Designing a nanobody against damage-inducible protein DinB

The target is damage-inducible protein DinB from Bacteroidota: MINLAVQRYIYSMKEALLQFARYNIWANKLMIDTLLKLTAEQLDMEITSSFNTIRKTVQHTYAAEYIWLQRLQLVENPVWAGNDTDMAIADVCADWLKVSEALAAFVEKQFDDRALEHVVQYYNMQKQLFKTPVYQVLQHTFNHATYHRGQLITMLRQAGVTKIPSTDYIKMIWKN

The starting nanobody, numbered sequentially along its chain, is: EVQLVESGGGLVQAGGSLRLSCVASGITIESQYIAWYRQPPGNERDWVATIHRKSITYADSVKGRFTVSRDNAKNTLYLQMNSLEPEDTATYYCWDLIENIWGQGTLVTVSS

Computed backbone of the complex, before any changes:
């Protein structure tokens, strides 16, 4: 009775964030498979969104994962790659996947949930100082990637892509 | 296995020059984020310079004196250090952000 009433399965914050990081990789791989098949005309088609082309949206999404990885690794002068829109799309996608995998490896290497509560100090692009716990940085990073993948799906349809894989989180769960 | 190996350290007079090498294996440095760091004796590790693709950045303390270059055919990163000062005395490391690995370091000693 006390075992039934007060016993609970404790799912660590680390386990939840590691699954989210693995989802981010899985979803990005699916997007990348589609992106690598696009023509330059499709990549550079003007579409009203947060960024006005697929190429710019991909560059931004990659750059955001990359700057957060640098901040988590305590890089003093992190590089913002969001303006490097002259990179070949294949190079952006390769770097994007490497960064996504490194974010998951970062989560996996954290000893426990207490490590995820550590505060990271960083400056934004306006040179303002912020202090944010690691777990909130990770939640933001994976949520931000999900936000822009949603925009990319809509942009791909507008560019005439007919076979777009679902990046719905539950689809990853069903395959396991 | 990913590995970074620094070399080229040694003793040099103030005002002199040295070139350090960081040889990579298991990765292709052309696309990697690689940084030079240094650890002065008894002190914390300080950032020196970073290269990622075509982007190179330097710490203010070395700007104009140190130059990073890369030889993709040799998979090697270089740090050219000119106008060396005694405060440049440190063990110099290269670091790969993606793999989160460090080399073993190479000692630079700048005498007065």
């Amino acid at each position: 009775m006390i075992n039934l009433a007060v016993q609970r399965y404790i799912y660590s914050m680390k386990e939840a964030l590691l699954q989210f990081a693995r989802y981010n990789i899985w979803a990005n791989k699916l997007m990348i498979d589609t992106l690598l098949k696009l023509t330059a005309e499709q990549l550079d088609m003007e579409i009203t969104s947060s960024f006005n082309t697929i190429r710019k949206t991909v560059q931004h999404t990659y750059a955001a994962e990359y700057i957060w990885l640098q901040r988590l690794q305590l890089v003093e002068n992190p590089v913002w790659a969001g303006n490097d829109t002259d990179m070949a799309i294949a190079d952006v996608c390769a770097d994007w996947l490497k960064v996504s995998e490194a974010l998951a490896a970062f989560v996996e290497k954290q000893f426990d949930d207490r490590a995820l509560e550590h505060v990271v100090q960083y400056y934004n692009m306006q040179k303002q100082l912020f202090k944010t716990p690691v777990y909130q940085v990770l939640q933001h990073t994976f949520n931000h990637a999900t936000y822009h993948r949603g925009q990319l799906i809509t942009m791909l349809r507008q560019a005439g892509v007919t076979k777009i894989p679902s990046t719905d989180y539950i689809k990853m769960i069903w395959k396991n | 296995e990913v590995q970074l190996v620094e070399s080229g350290g040694g003793l040099v007079q103030a005002g002199g020059s040295l070139r350090l090498s960081c040889v990579a294996s298991g990765i292709t440095i052309e696309s990697q984020y690689i940084a030079w760091y240094r650890q002065p004796p008894g002190n914390e590790r300080d950032w020196v310079a970073t290269i990622h693709r075509k982007s190179i950045t330097y710490a203010d303390s070395v700007k104009g004196r140190f130059t990073v270059s890369r030889d993709n055919a040799k998979n090697t990163l270089y740090l050219q250090m000119n106008s060396l000062e005694p405060e440049d005395t440190a063990t110099y490391y290269c670091w790969d952000l993606i793999e989160n690995i460090w080399g073993q370091g190479t000692l630079v000693t700048v005498s007065s």

All structures and outcomes here are predictions from a structural model, plausible but untested by experiment.

Nanobody CDR3 residue Trp95 rests against target Gln73 and Val75, while Leu97 touches target Leu69 and Gln70 and makes a backbone hydrogen bond to Gln73. What do W95Q and L97N do?

Prediction: The modelled interface deteriorates sharply, leaving no reliable pose. Both replacements are polar and probably sacrifice nonpolar packing, though their effects cannot be separated.

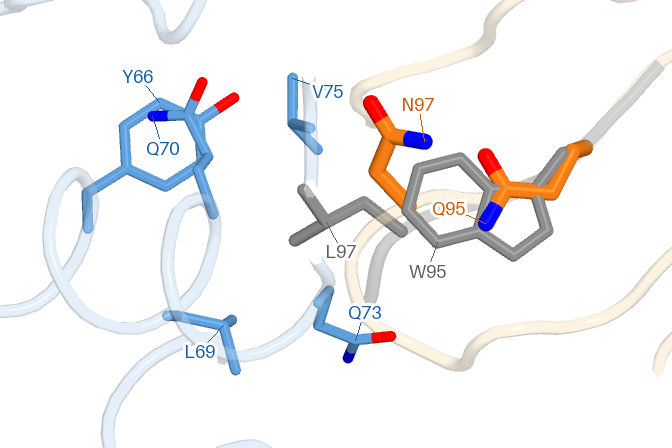
L97N and W95Q are overlaid on the earlier pose near target Leu69, Gln70, Gln73 and Val75, with old side chains gray, new ones orange and target residues blue. The close-ups each come from a single predicted structure, whose polar contacts are dashed; the text goes by what most predictions agree on, which may be fewer bonds.

Nanobody Tyr33 contacts target Tyr66, Gln70 and Val75; Arg53, target Met87 and Asp95; Leu97, target Leu69, Gln70 and Gln73; and Ile98, target Lys98, Val99 and Ala102. How do Y33F, R53S, L97F and I98L fare together?

Prediction: The variant scores far below the starting design and cannot be placed confidently. Losing the Arg53 salt bridge to target Asp95 is one possible cause.

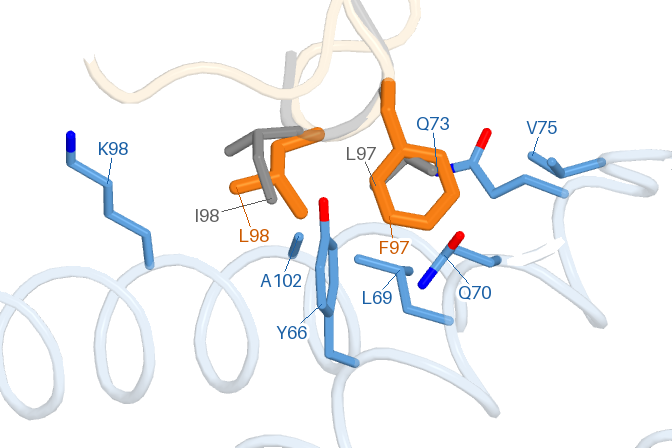
L97F and I98L are overlaid on the earlier pose near target Leu69, Gln70, Lys98 and Ala102.

In CDR1, Gln32 only grazes target Lys98. What follows from Q32D?

Prediction: The change is tolerated, scoring about level, and is not kept. Aspartate forms a salt bridge with the lysine, so the contacts do not explain the lack of gain.

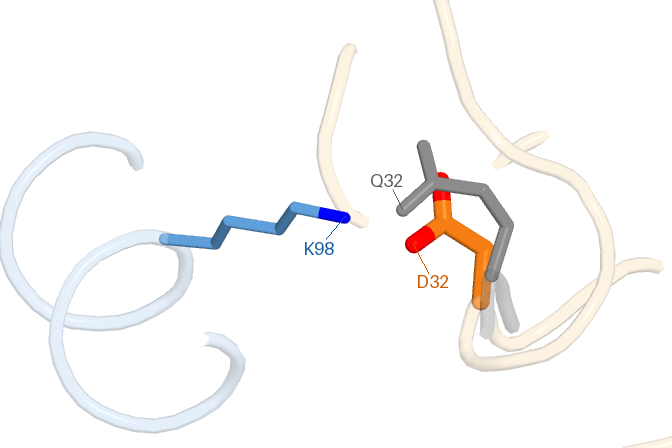
Q32D is shown beside target Lys98.

In CDR2, His52 lies against target Tyr66 and hydrogen-bonds to it, while Thr57 has no lasting partner. What happens with H52Y and T57K?

Prediction: The modelled interface improves, and this becomes the parent sequence for the next step. Tyr52 touches target Tyr66 and Val79 and hydrogen-bonds to Asp84, while Lys57 meets target Asn77. Nanobody Arg53 switches its salt bridge from target Asp95 to Asp84. The longer side chains may help by reaching the target's loop.

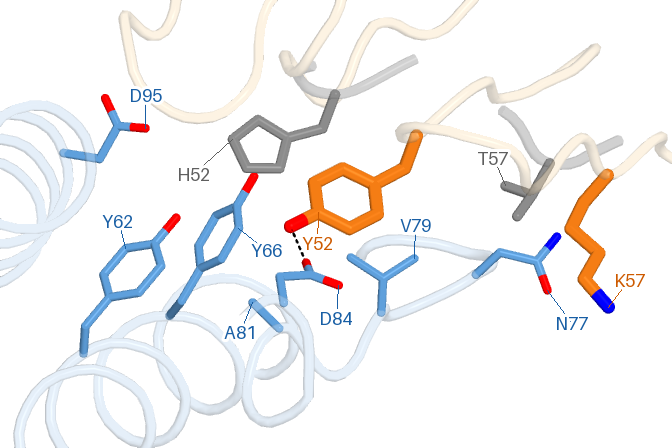
H52Y and T57K are shown with target Tyr66, Asn77, Val79 and Asp84.

Nanobody Tyr33 now contacts target Val75, Asn77 and Val79, and Ser55 has no stable partner. Nanobody Leu97 touches target Tyr66, Leu69, Gln70 and Val75, and Ile98 touches target Tyr66, Asp95, Lys98 and Val99. What comes of Y33I, S55I, L97I and I98P?

Prediction: The set is predicted to be advantageous, and all four changes join the parent sequence. In a shifted pose, Ile33 meets target Tyr66 and Gln70, Ile55 target Val79, Ile97 target Val75, and Pro98 target Tyr66. Ile33 and Ile97 make backbone hydrogen bonds to target Tyr66 and Gln73, respectively. Nanobody Tyr37 and Tyr52 gain hydrogen bonds to the target's Glu76 backbone and Tyr62, respectively, while the links to target Asp84 go. Compact nonpolar side chains may seat the nanobody better, but no single change can be credited.

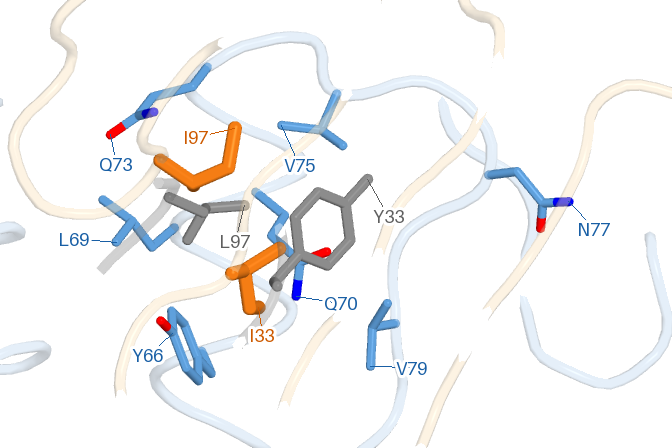
Y33I and L97I are shown with target Tyr66, Gln70, Gln73 and Val75.

Arg53 in CDR2 leans on target Met87 and again pairs with Asp95. What is the effect of R53K?

Prediction: It is predicted to be severely damaging, and no dependable pose emerges. The charge is unchanged, which suggests that arginine's reach and broad guanidinium group matter.

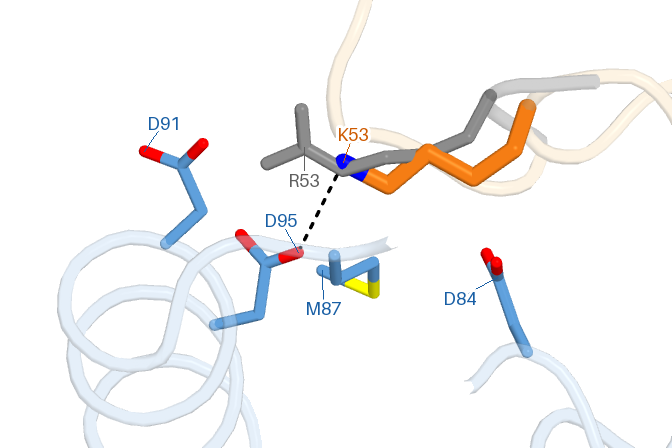
R53K is shown with target Asp84, Met87, Asp91 and Asp95.

Nanobody Ile33 contacts target Tyr66 and Gln70; Tyr52, target Tyr62, Tyr66, Val79, Ala81 and Asp95; Lys57, target Asn77, Pro78 and Val79; and Ile97, target Gln73 and Val75. What if I33Y, Y52H, K57T and I97L restore the starting residues?

Prediction: The result scores far below the parent sequence, with no settled placement. Residues that suit the original pose may fit poorly alongside the nanobody's retained Ile55 and Pro98.

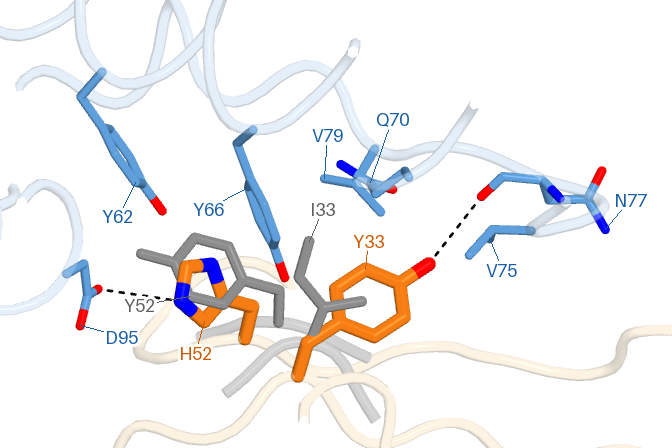
Y52H and I33Y are shown with target Tyr62, Tyr66, Gln70 and Val79.

In CDR1, Ser31 brushes target Tyr66 and Asp95, and Ile33 sits against target Tyr66 and Gln70. How does a variant with S31T and I33T compare?

Prediction: It scores below the parent sequence. Thr31 only skims target Asp95 and Lys98, while Thr33 touches and hydrogen-bonds to target Tyr66 but loses Gln70. Reduced packing by the smaller, more polar Thr33 is a plausible cause.

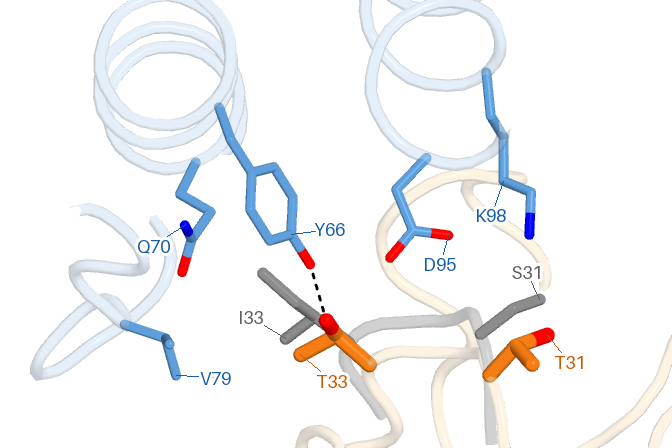
I33T and S31T are shown with target Tyr66, Gln70, Asp95 and Lys98.

Nanobody Ser31 and Ile33 lie by target Tyr66, Arg53 pairs with target Asp95, and Lys57 holds the target loop from Asn77 to Val79. What do S31H, I33L, R53Q and K57R do?

Prediction: The modelled interface deteriorates greatly, and the pose becomes uncertain. Neutral glutamine cannot keep the salt bridge, although any of the four changes could contribute.

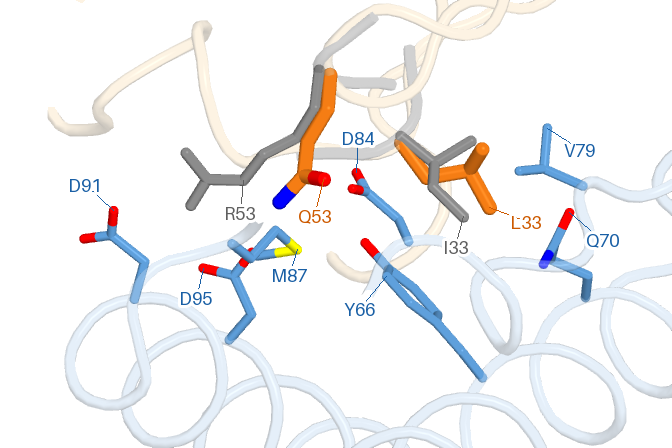
I33L and R53Q are overlaid on the earlier pose near target Tyr66, Gln70, Met87 and Asp95.

Nanobody Lys57 hydrogen-bonds to target Asn77 and the Pro78 backbone, and lies along Val79. What about K57R alone?

Prediction: This step is highly damaging, yielding no trustworthy pose. Lysine's compact amino group probably fits the loop's hydrogen-bond acceptors in a way that arginine's wide, flat tip cannot.

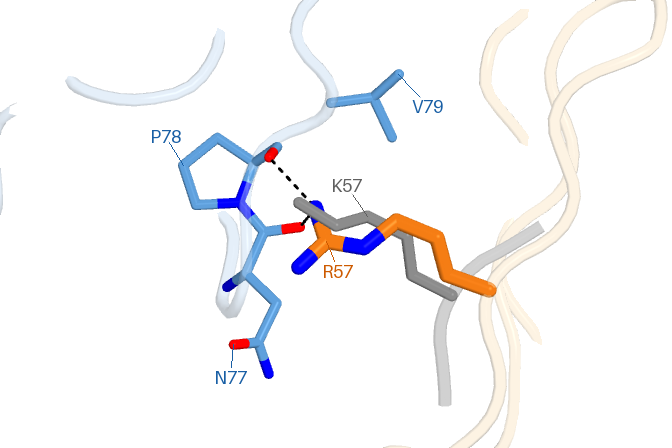
K57R is shown with target Asn77, Pro78 and Val79.

Nanobody Tyr52 hydrogen-bonds to target Tyr62 and Asp95 and nestles among Tyr66, Val79 and Ala81. How does Y52N fare?

Prediction: It scores far below the parent sequence and has no clear docking position. Asparagine can form hydrogen bonds, but likely lacks the length and ring surface to span these partners.

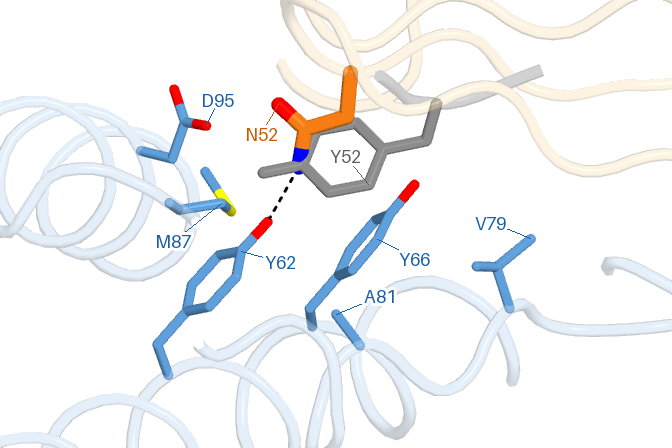
Y52N is shown with target Tyr62, Tyr66, Val79, Ala81 and Asp95.

Nanobody Arg53 meets target Met87 and Asp95, Ile55 and Lys57 share target Val79, and Pro98 touches target Tyr66. What results from R53I, I55M, K57S and P98Y?

Prediction: The modelled interface deteriorates steeply, with no convincing pose. Replacing Arg53 and Lys57, both sensitive on their own, may be enough, so this says little about the other two changes.

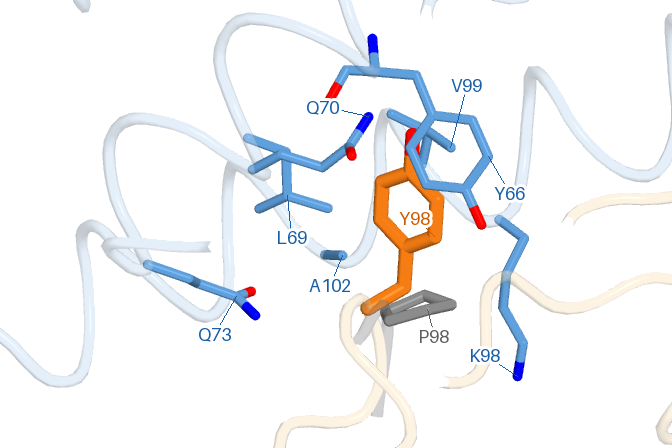
P98Y is overlaid on the earlier pose near target Tyr66, Leu69 and Lys98.

Ile97 in CDR3 touches target Val75 and makes a backbone hydrogen bond to Gln73. What does I97L do?

Prediction: It is tolerated, scoring about the same, and the parent sequence keeps isoleucine. Leu97 retains the backbone bond but rests on target Tyr66, Leu69 and Gln70, while nanobody Tyr37 loses its bond to target Glu76. The gains and losses seem to cancel.

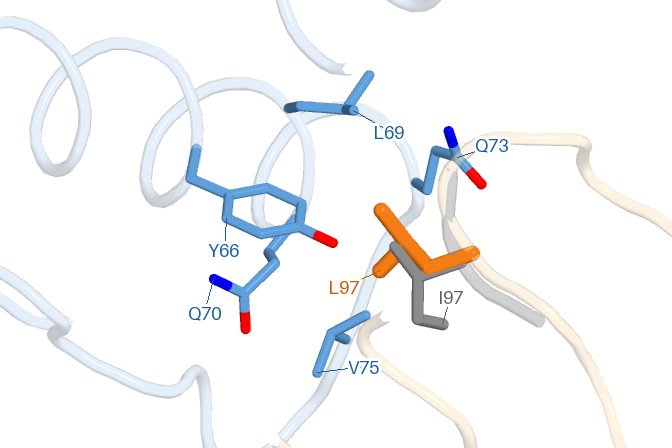
I97L is shown with target Tyr66, Leu69, Gln70, Gln73 and Val75.

Nanobody Ser31 makes only glancing contact with target Tyr66 and Asp95. What follows from S31K?

Prediction: The change is predicted to be very damaging, and the nanobody has no reliable placement. Serine's faint contacts do not explain this; crowding or repulsion from target Lys98 might.

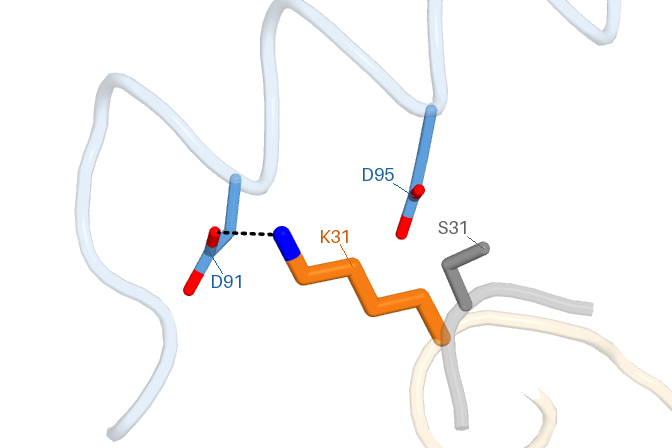
S31K is shown with target Asp91 and Asp95.

With nanobody Ser31 skimming target Tyr66 and Asp95, and Lys57 bonded to target Asn77 and Pro78, how do S31T and K57N fare?

Prediction: The pair scores far below the parent sequence, leaving the pose unresolved. Asparagine may be too short to reach the loop, though S31T could share the responsibility.

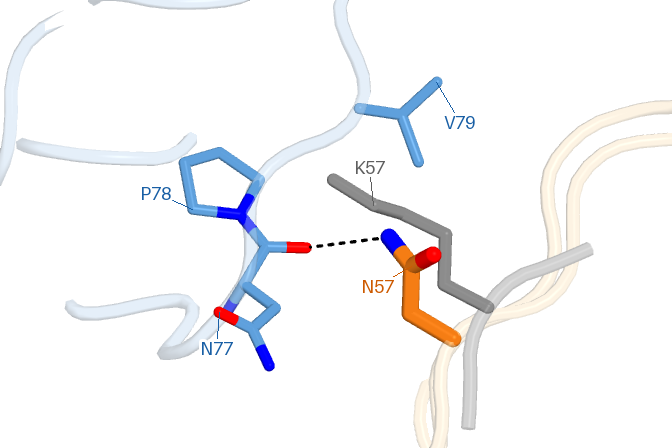
K57N is shown with target Asn77, Pro78 and Val79.

Nanobody Gln32 lightly touches target Tyr66 and Lys98. What does Q32D do in the current parent sequence?

Prediction: The modelled interface improves greatly, and the change is kept. Asp32 lies against target Lys98 and forms a salt bridge with it, and nanobody Pro98 now touches that lysine too. The same change is neutral in the starting design, so its value probably depends on the shifted pose or its new neighbours.

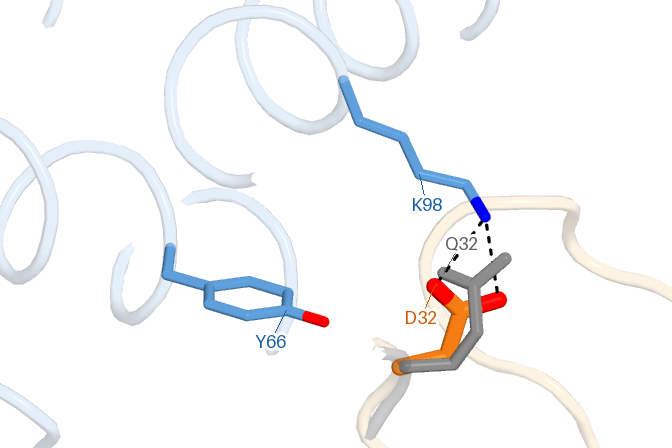
Q32D is shown with target Tyr66 and Lys98.

The best design overall carries Q32D, Y33I, H52Y, S55I, T57K, L97I and I98P. It scores far above the start, and its interface is predicted with confidence.

Its sequence is: EVQLVESGGGLVQAGGSLRLSCVASGITIESDIIAWYRQPPGNERDWVATIYRKIIKYADSVKGRFTVSRDNAKNTLYLQMNSLEPEDTATYYCWDIPENIWGQGTLVTVSS

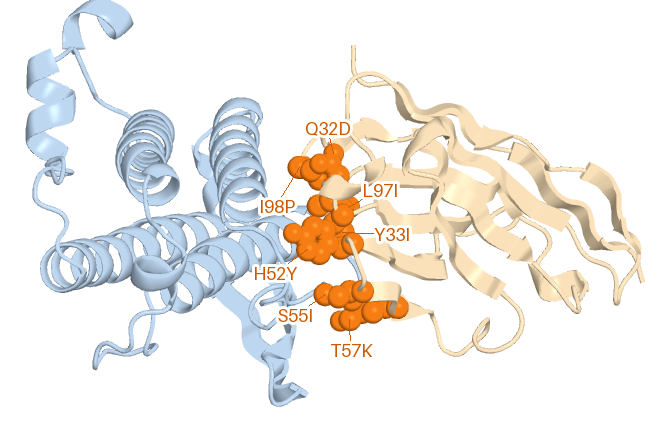
The whole final complex shows the target in pale blue, the nanobody in pale orange and side chains that differ from the start as orange spheres.

Against this target, the predictions favor nonpolar packing around its Tyr66, Val75 and Val79, flanked by closely matched polar contacts. The best-supported nanobody choices come from single changes: an acidic Asp32 facing target Lys98, an aromatic Tyr52 spanning target Tyr62, Tyr66, Val79 and Ala81, Arg53 reaching target Met87 and Asp95, and Lys57 along the target loop from Asn77 to Val79.

As a group, the compact nonpolar nanobody residues Ile33, Ile55, Ile97 and Pro98 are also favored, with leucine tolerated at 97. Nanobody Trp95 covers target Gln73 and Val75, framework Tyr37 and Trp47 meet the target loop around Glu76, and nanobody Lys54 pairs with target Asp86, though none of these four is tested alone.

The predictions argue against swapping arginine and lysine at nanobody positions 53 and 57, shrinking 52 to asparagine, or placing lysine at 31. Less certainly, they disfavor polar replacements for the packing residues at 33, 95 and 97. Side-chain shape appears to matter alongside charge, and a change that is neutral in one design can be worth trying again once the pose has moved.